Client: My target is a carrier domain-containing protein from Pseudomonadota: MRTEIEKLLIDAIEEQNLYLDEPVDLSMGNDAALYSDVGNLDSLSLITIIADIEKHILTHFSVQLRLANERDLNISNSPFSTLGSMLNYIDSKLSATLQLECDVA

My starting design is a 92-residue minibinder: PSFEERVRRMFDFIERLALPESFRRFRSKIELRVALSPSVRERLARFLEIASPEVFLMLHNLIAGGVLPAGDRQEARLLRRAEARRRGGGPQ

Folding the sequences together gives this model.
Amino acid sequence: MRTEIEKLLIDAIEEQNLYLDEPVDLSMGNDAALYSDVGNLDSLSLITIIADIEKHILTHFSVQLRLANERDLNISNSPFSTLGSMLNYIDSKLSATLQLECDVA
Amino acid sequence: PSFEERVRRMFDFIERLALPESFRRFRSKIELRVALSPSVRERLARFLEIASPEVFLMLHNLIAGGVLPAGDRQEARLLRRAEARRRGGGPQ
């Protein structure tokens, strides 16, 4: 699961790199800066990546993942600042959603 | 539907939810960016093909609500230079 989510996220970032003046440098791995005071993602790239991931998770796992419902997602408190933190955020949200569906069943 | 219709429908959605001043600032920023940059228009068009209204609302919240990331600040600088060039770009 984590490996598939990581591939989806990396592929989505590389697609956005086609449009960025300075591409996101993923060579730092989990420490690679994304949406931050030093990262190269802009807001349009971030929300496009989020939309793409939500769509793929719905398609592959039949799970409505809601990454965009966090009203407190700005640069100063954002889980999207690095590759590692964004992966952790997505994984945490997916796990919480799957646990909730299990508890309701 | 055309690009302009898709954008209008998304703006209508946000207008119903956001404070009027915040919405007007957001709309003005998007419209200016689209007018000044074919790349921004293309990127927004691709986003609108896959995005839910809720993800579009997130864009509004990011742009209207706080400290912008380095990527947005760089884009804003590039757009201001593009706007100045269209006006004839006189020296300061």
């Amino acid at each position: 699961m984590r490996t598939e989510i990581e591939k989806l996220l990396i592929d989505a970032i590389e697609e956005q790199n086609l449009y960025l003046d300075e591409p996101v440098d993923l060579s730092m791995g989990n420490d690679a800066a994304l949406y931050s005071d030093v990262g190269n993602l802009d807001s349009l790239s971030l929300i496009t990546i989020i939309a793409d991931i939500e769509k793929h998770i719905l398609t592959h796992f039949s799970v409505q993942l809601r990454l965009a419902n966090e009203r407190d997602l700005n640069i100063s408190n954002s889980p999207f600042s690095t590759l590692g933190s964004m992966l952790n955020y997505i994984d945490s949200k997916l796990s919480a959603t799957l646990q909730l569906e299990c508890d309701v069943a | 539907p055309s690009f302009e219709e898709r954008v209008r429908r998304m703006f209508d959605f946000i207008e119903r939810l956001a404070l009027p001043e915040s919405f007007r600032r957001f709309r003005s920023k998007i419209e200016l960016r689209v007018a000044l940059s074919p790349s921004v228009r293309e990127r927004l068009a691709r986003f609108l093909e896959i995005a839910s209204p809720e993800v579009f609302l997130m864009l509004h919240n990011l742009i209207a609500g706080g400290v912008l990331p380095a990527g947005d600040r760089q884009e804003a600088r590039l757009l201001r230079r593009a706007e100045a060039r269209r006006r004839g770009g006189g020296p300061q």

Where does it sit?

Consultant: Against the target helix bearing S43, L44 and I47, and against nearby Y19 and the loop from Y35 to D42. All structures and binding effects here are computed, not measured. Each variant is compared with the incumbent, the best design so far.

Client: How's predicted binding affected by E to A at position 42?

Consultant: Positively. In binder helix 3, glutamate rests against target Y19, while alanine makes no lasting contact. The contacts don't explain the gain, but this becomes the incumbent.

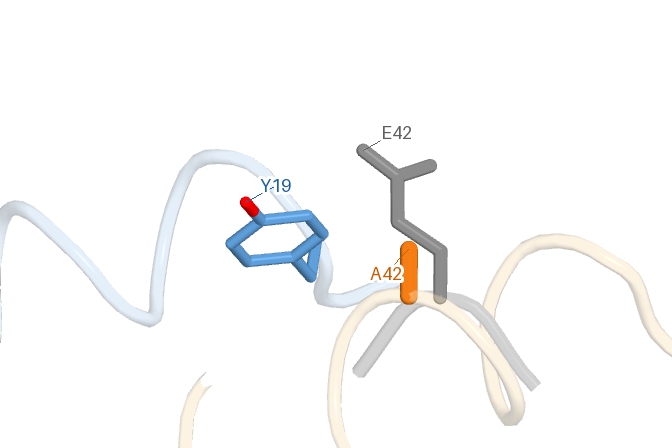
E to A at position 42 beside target Y19, with the old side chain gray, the new orange and the target blue. In every panel, a dashed line is a polar contact in that particular model; the text goes by what most predictions agree on, which may be fewer bonds.

Client: How does computed binding favourability respond to V to E at position 67 with L to D at position 68?

Consultant: It goes up, and both loop mutations stay. E67 trades packing on target I75 for hydrogen bonds with Y35, S43 and I75. Where leucine only grazed the target, D68 hydrogen-bonds to S43's backbone and side chain. Together, these bonds seem to outweigh the like charge of nearby target D42.

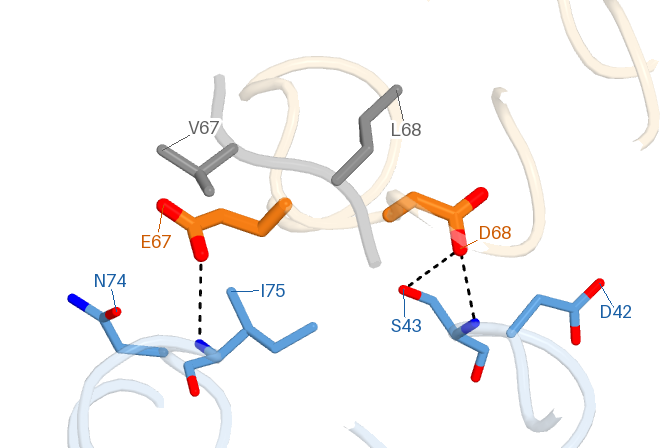
V to E at position 67 and L to D at position 68, with target D42, S43, N74 and I75.

Client: What's predicted for R to M at position 43 with A to I at position 70?

Consultant: Decline. Methionine keeps packing on target Y19 but loses the D42 salt bridge and S45 hydrogen bond. In helix 5, isoleucine touches target I75 instead of N40. Neither mutation can be blamed alone.

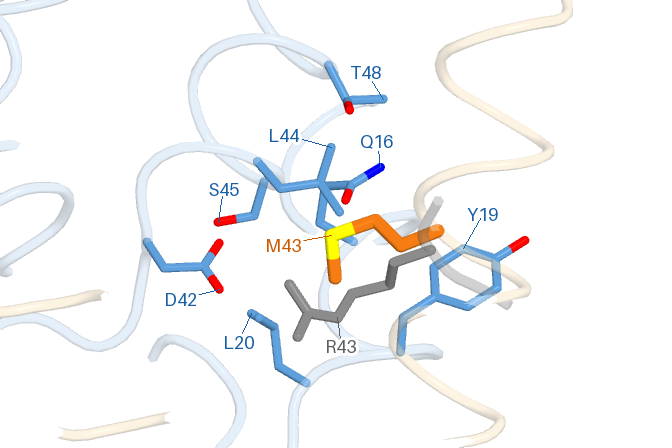
R to M at position 43, with target Y19, D42, L44 and S45.

Client: Does F to V at position 47 improve predicted affinity?

Consultant: No, it drops sharply. The helix 3 phenylalanine lies across target L44, I47 and T48, and with valine no reliable binding arrangement emerges. Valine is probably too short for this largely hydrophobic patch.

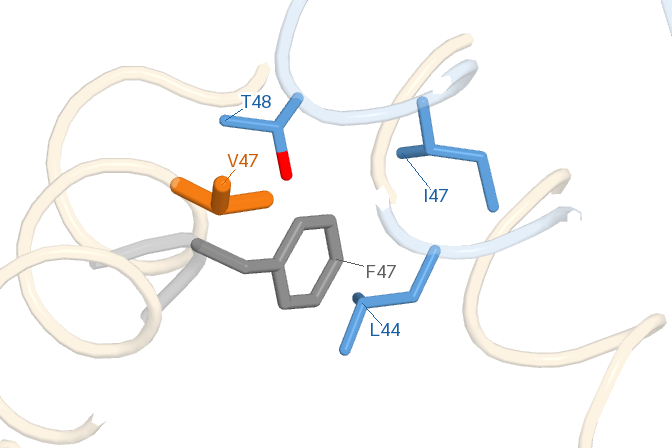
F to V at position 47, with target L44, I47 and T48.

Client: Does L to P at position 62 with G to P at position 71 retain less predicted affinity than the incumbent?

Consultant: Yes, it retains less. P62 loses target I47, P71 loses glycine's glancing touch on D42, and binder E67 loses its backbone hydrogen bonds. Proline may distort helix 4, helix 5 or both.

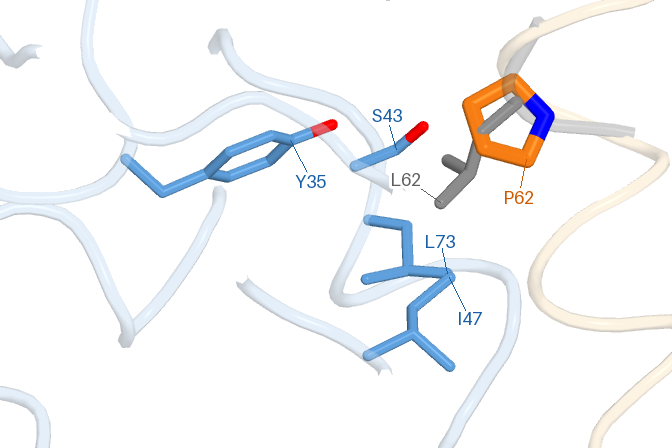
L to P at position 62, with target S43, I47 and L73.

Client: How's modelled binding affected by A to V at position 70?

Consultant: It isn't, really. Valine adds target L41 to alanine's N40 and D42 contacts, while binder R73 loses a hydrogen bond to target G39. Alanine stays.

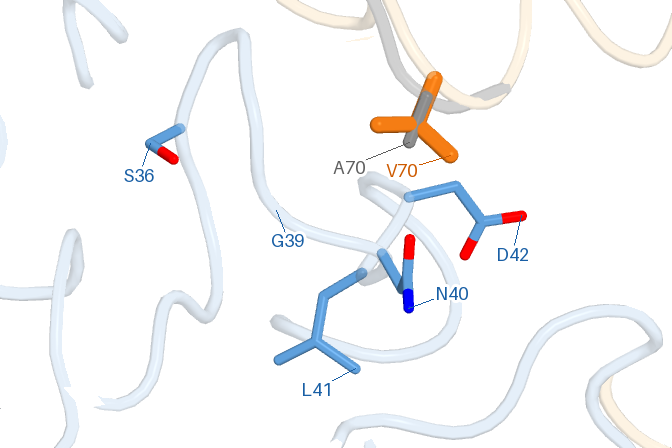
A to V at position 70, with target N40, L41 and D42.

Client: What does N to E at position 61 do to computed binding favourability?

Consultant: It is unaffected. This helix 4 asparagine hydrogen-bonds to target E70, and glutamate finds no steady partner, so that bond looks dispensable.

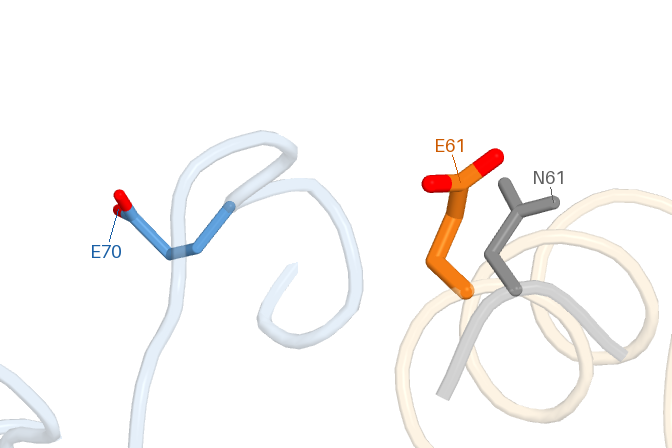
N to E at position 61, with target E70.

Client: What's the predicted consequence of F to L at position 47?

Consultant: None. Leucine covers target L44, I47 and T48 as phenylalanine does, suggesting that hydrophobic reach matters more than an aromatic ring.

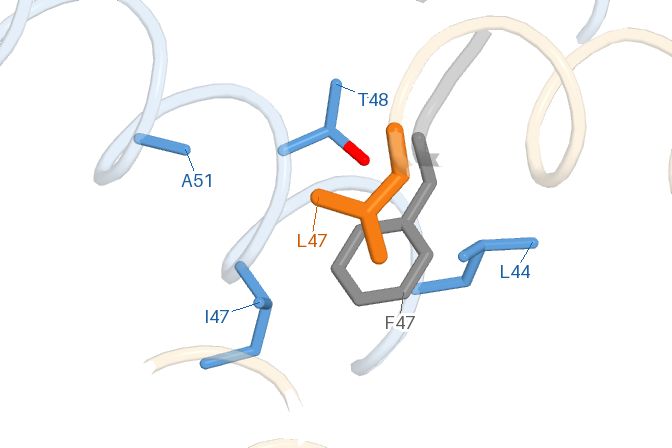
F to L at position 47, with target L44, I47 and T48.

Client: Does E to A at position 67 with P to R at position 69 improve expected affinity?

Consultant: No, it is steady. A67 keeps the backbone bond to target Y35 but loses the bonds to S43 and I75. R69 exchanges packing on I75 for a salt bridge with target D37. Gains and losses may cancel.

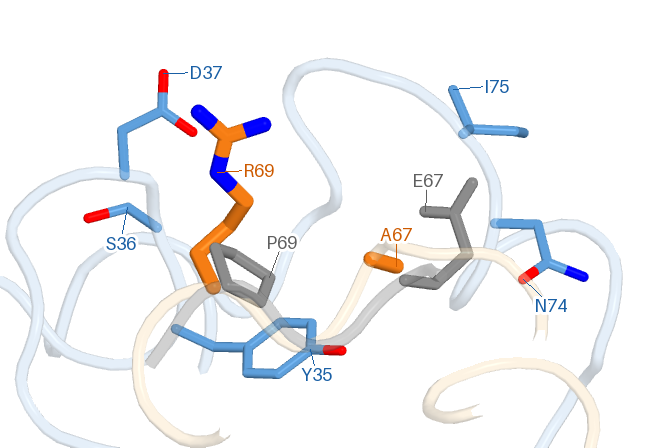
E to A at position 67 and P to R at position 69, with target Y35, D37 and I75.

Client: Does R to V at position 43 with E to F at position 67 retain less predicted affinity?

Consultant: No, about the same. Valine gives up the polar links to target D42 and S45 but touches Y19 and L44. F67 keeps both backbone hydrogen bonds and leans on target N74 and I75. Arginine's salt bridge appears replaceable, at least in this pairing.

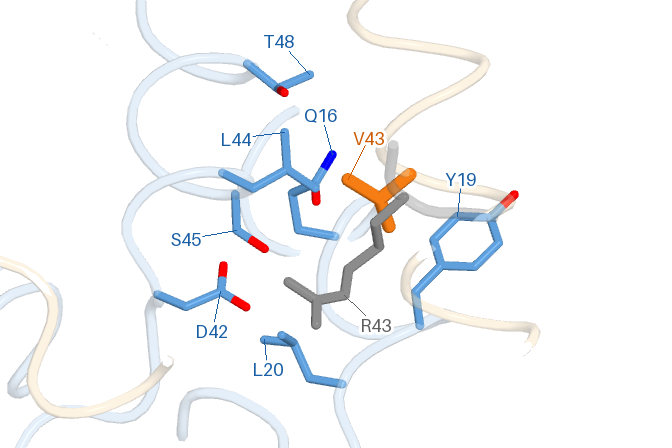
R to V at position 43, with target Y19, D42, L44 and S45.

Client: How's predicted binding affected by D to Y at position 68 with R to W at position 73?

Consultant: Very negatively. Aspartate's hydrogen bonds to target S43 vanish, as do arginine's to the backbone of D37 and G39. Neither ring settles against the target, and the binder shifts. Bulky aromatics seem ill suited to this polar stretch, though their effects aren't separated.

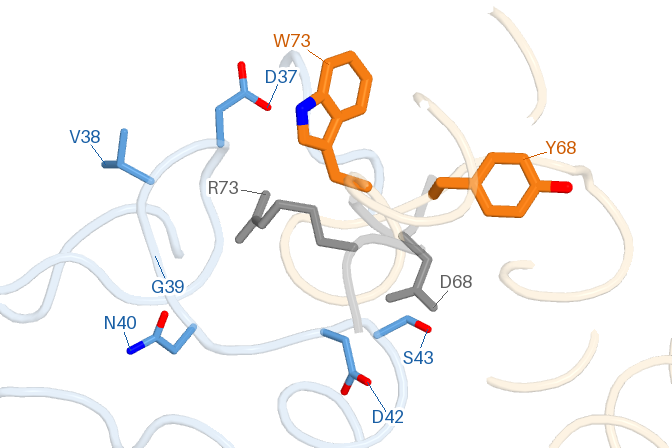
D to Y at position 68 and R to W at position 73, with target D37, G39 and S43.

Client: How does computed favourability respond to R to H at position 43 with L to F at position 62?

Consultant: It is essentially unchanged. Histidine loses the salt bridge but hydrogen-bonds to target Q16 and S45. Phenylalanine keeps leucine's contacts and adds target Y35 and L46, so there appears to be room for a ring.

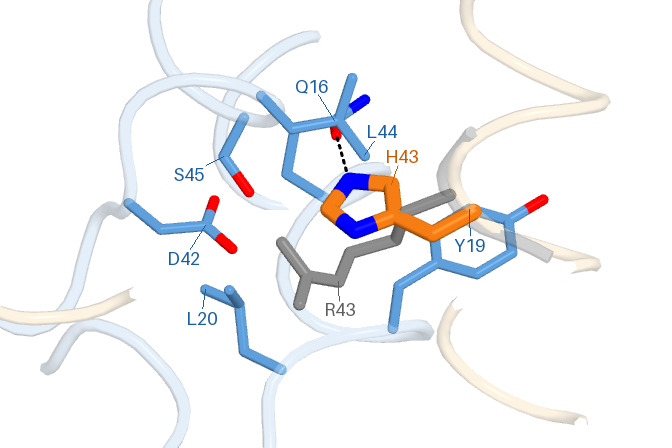
R to H at position 43, with target Q16, Y19, D42 and S45.

Client: Give me a verdict on the predicted effect of F to W at position 47.

Consultant: None. Tryptophan meets the same target trio of L44, I47 and T48, so its extra bulk apparently fits without adding anything.

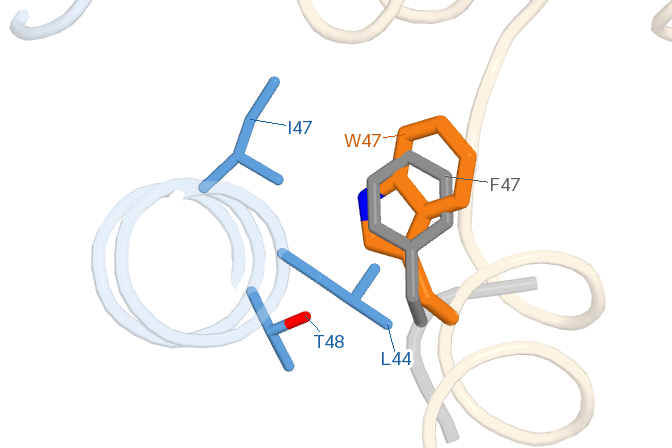
F to W at position 47, with target L44, I47 and T48.

Client: Does D to L at position 68 with Q to H at position 74 improve predicted affinity?

Consultant: No, it drops. Histidine preserves glutamine's hydrogen bond to target D21, but leucine forfeits the S43 bonds and merely brushes D37 and I75. That makes position 68 the likelier cause, without isolating it.

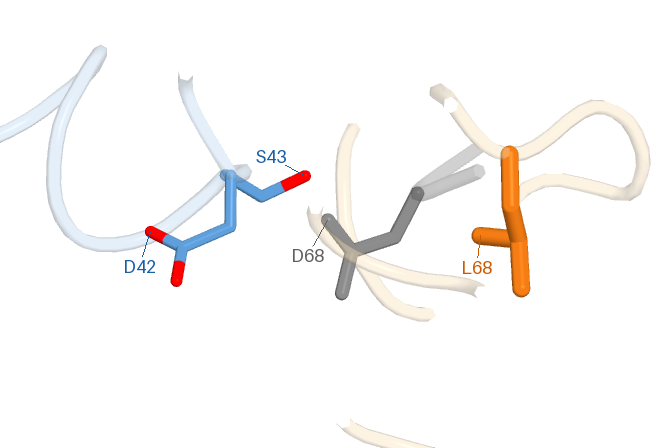
D to L at position 68, with target D42 and S43.

Client: Does V to Y at position 40 retain less predicted affinity than the incumbent?

Consultant: No, it holds more, and becomes the incumbent. From helix 3, valine hardly reaches target L44, whereas tyrosine lies against it. Covering that leucine plausibly outweighs the contacts lost elsewhere.

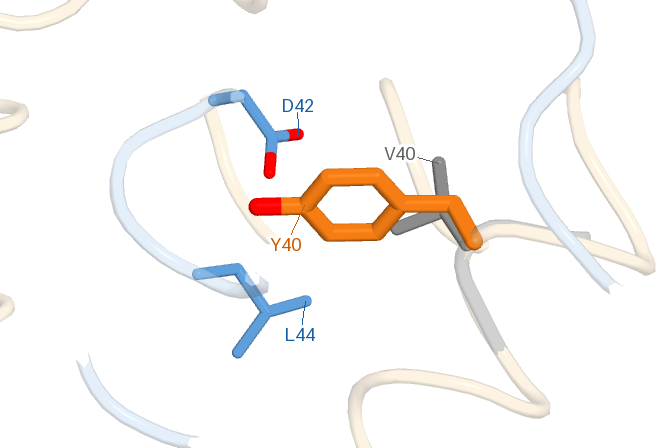
V to Y at position 40, with target D42 and L44.

Client: How's modelled binding affected by S to P at position 39 with V to Q at position 55?

Consultant: Positively, and both carry forward. P39 still touches target Y19, without serine's hydrogen bonds to Y19 and D21. In helix 4, Q55 keeps target I47, reaches A51 and hydrogen-bonds to target E54. The binder's own E54 gains a salt bridge with target R66. Glutamine's length and polar tip may help, but the credit belongs to the pair.

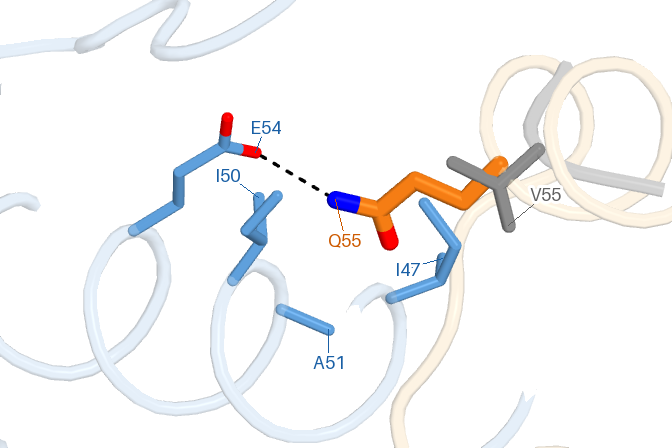
V to Q at position 55, with target I47, A51 and E54.

Client: What does N to P at position 61 do to computed favourability?

Consultant: It stays level. The hydrogen bond to target E70 goes, again at no evident cost, and proline makes no stable contact.

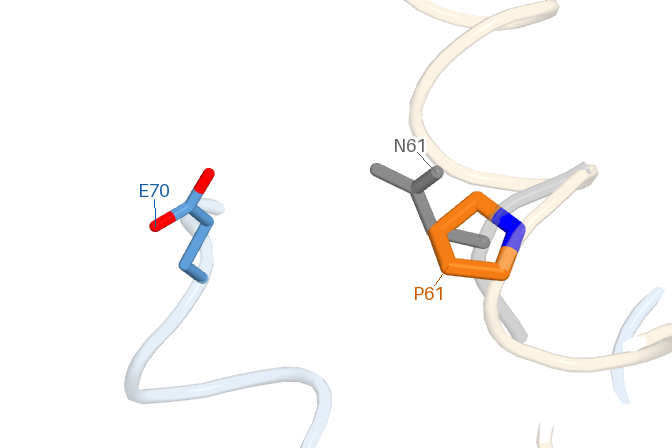
N to P at position 61, with target E70.

Client: What's the predicted consequence of N to G at position 61 with A to I at position 70?

Consultant: None. Glycine drops the bond to target E70, and isoleucine swaps target N40 for L41 while keeping D42. Both seem tolerated here, and neither is kept.

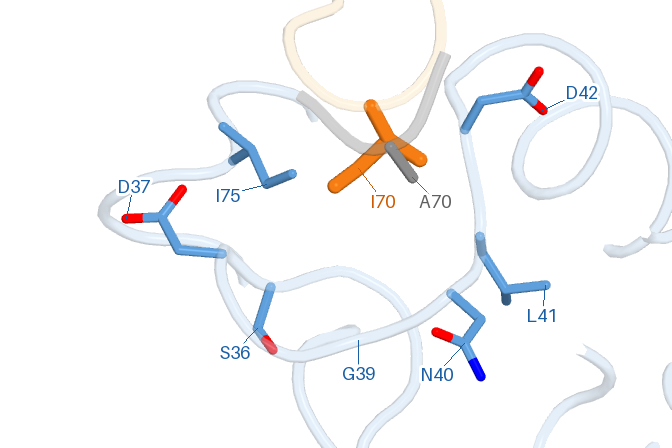
A to I at position 70, with target N40, L41 and D42.

Client: Which design is best overall?

Consultant: The one carrying P39, Y40, A42, Q55, E67 and D68, predicted to bind far better than the start: PSFEERVRRMFDFIERLALPESFRRFRSKIELRVALSPPYRARLARFLEIASPEQFLMLHNLIAGGEDPAGDRQEARLLRRAEARRRGGGPQ

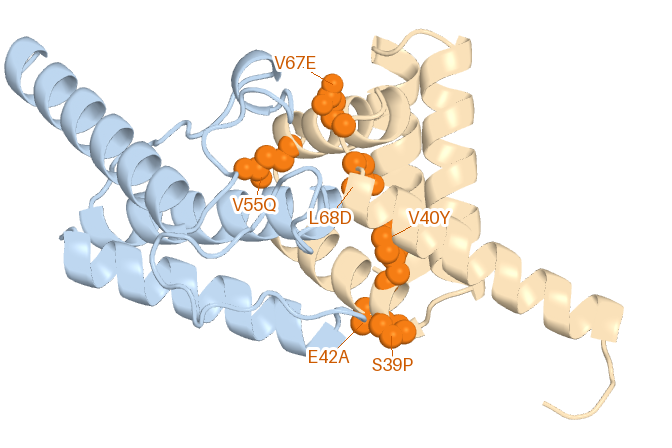
The final complex, with the target pale blue, the binder pale orange and side chains that differ from the start as orange spheres.

Client: What does this target want from a binder?

Consultant: The predictions favour hydrophobic cover over target L44 and I47. That means phenylalanine, leucine or tryptophan at binder position 47, tyrosine over valine at 40, and leucine or possibly phenylalanine at 62.

Beside that patch, they favour hydrogen bonds: binder D68 to target S43, the backbone of binder 67 to target Y35, binder R73 to the target loop's backbone, and binder Q55 to target E54. The evidence for these, as for P39, comes from paired mutations. Alanine is preferred to glutamate at 42, while 61 accepts varied side chains and 43, 67 and 70 tolerate some substitutions.

They disfavour valine at 47, prolines at 62 and 71 together, methionine at 43 combined with isoleucine at 70, and variants that replace D68 with a bulky hydrophobic or aromatic residue.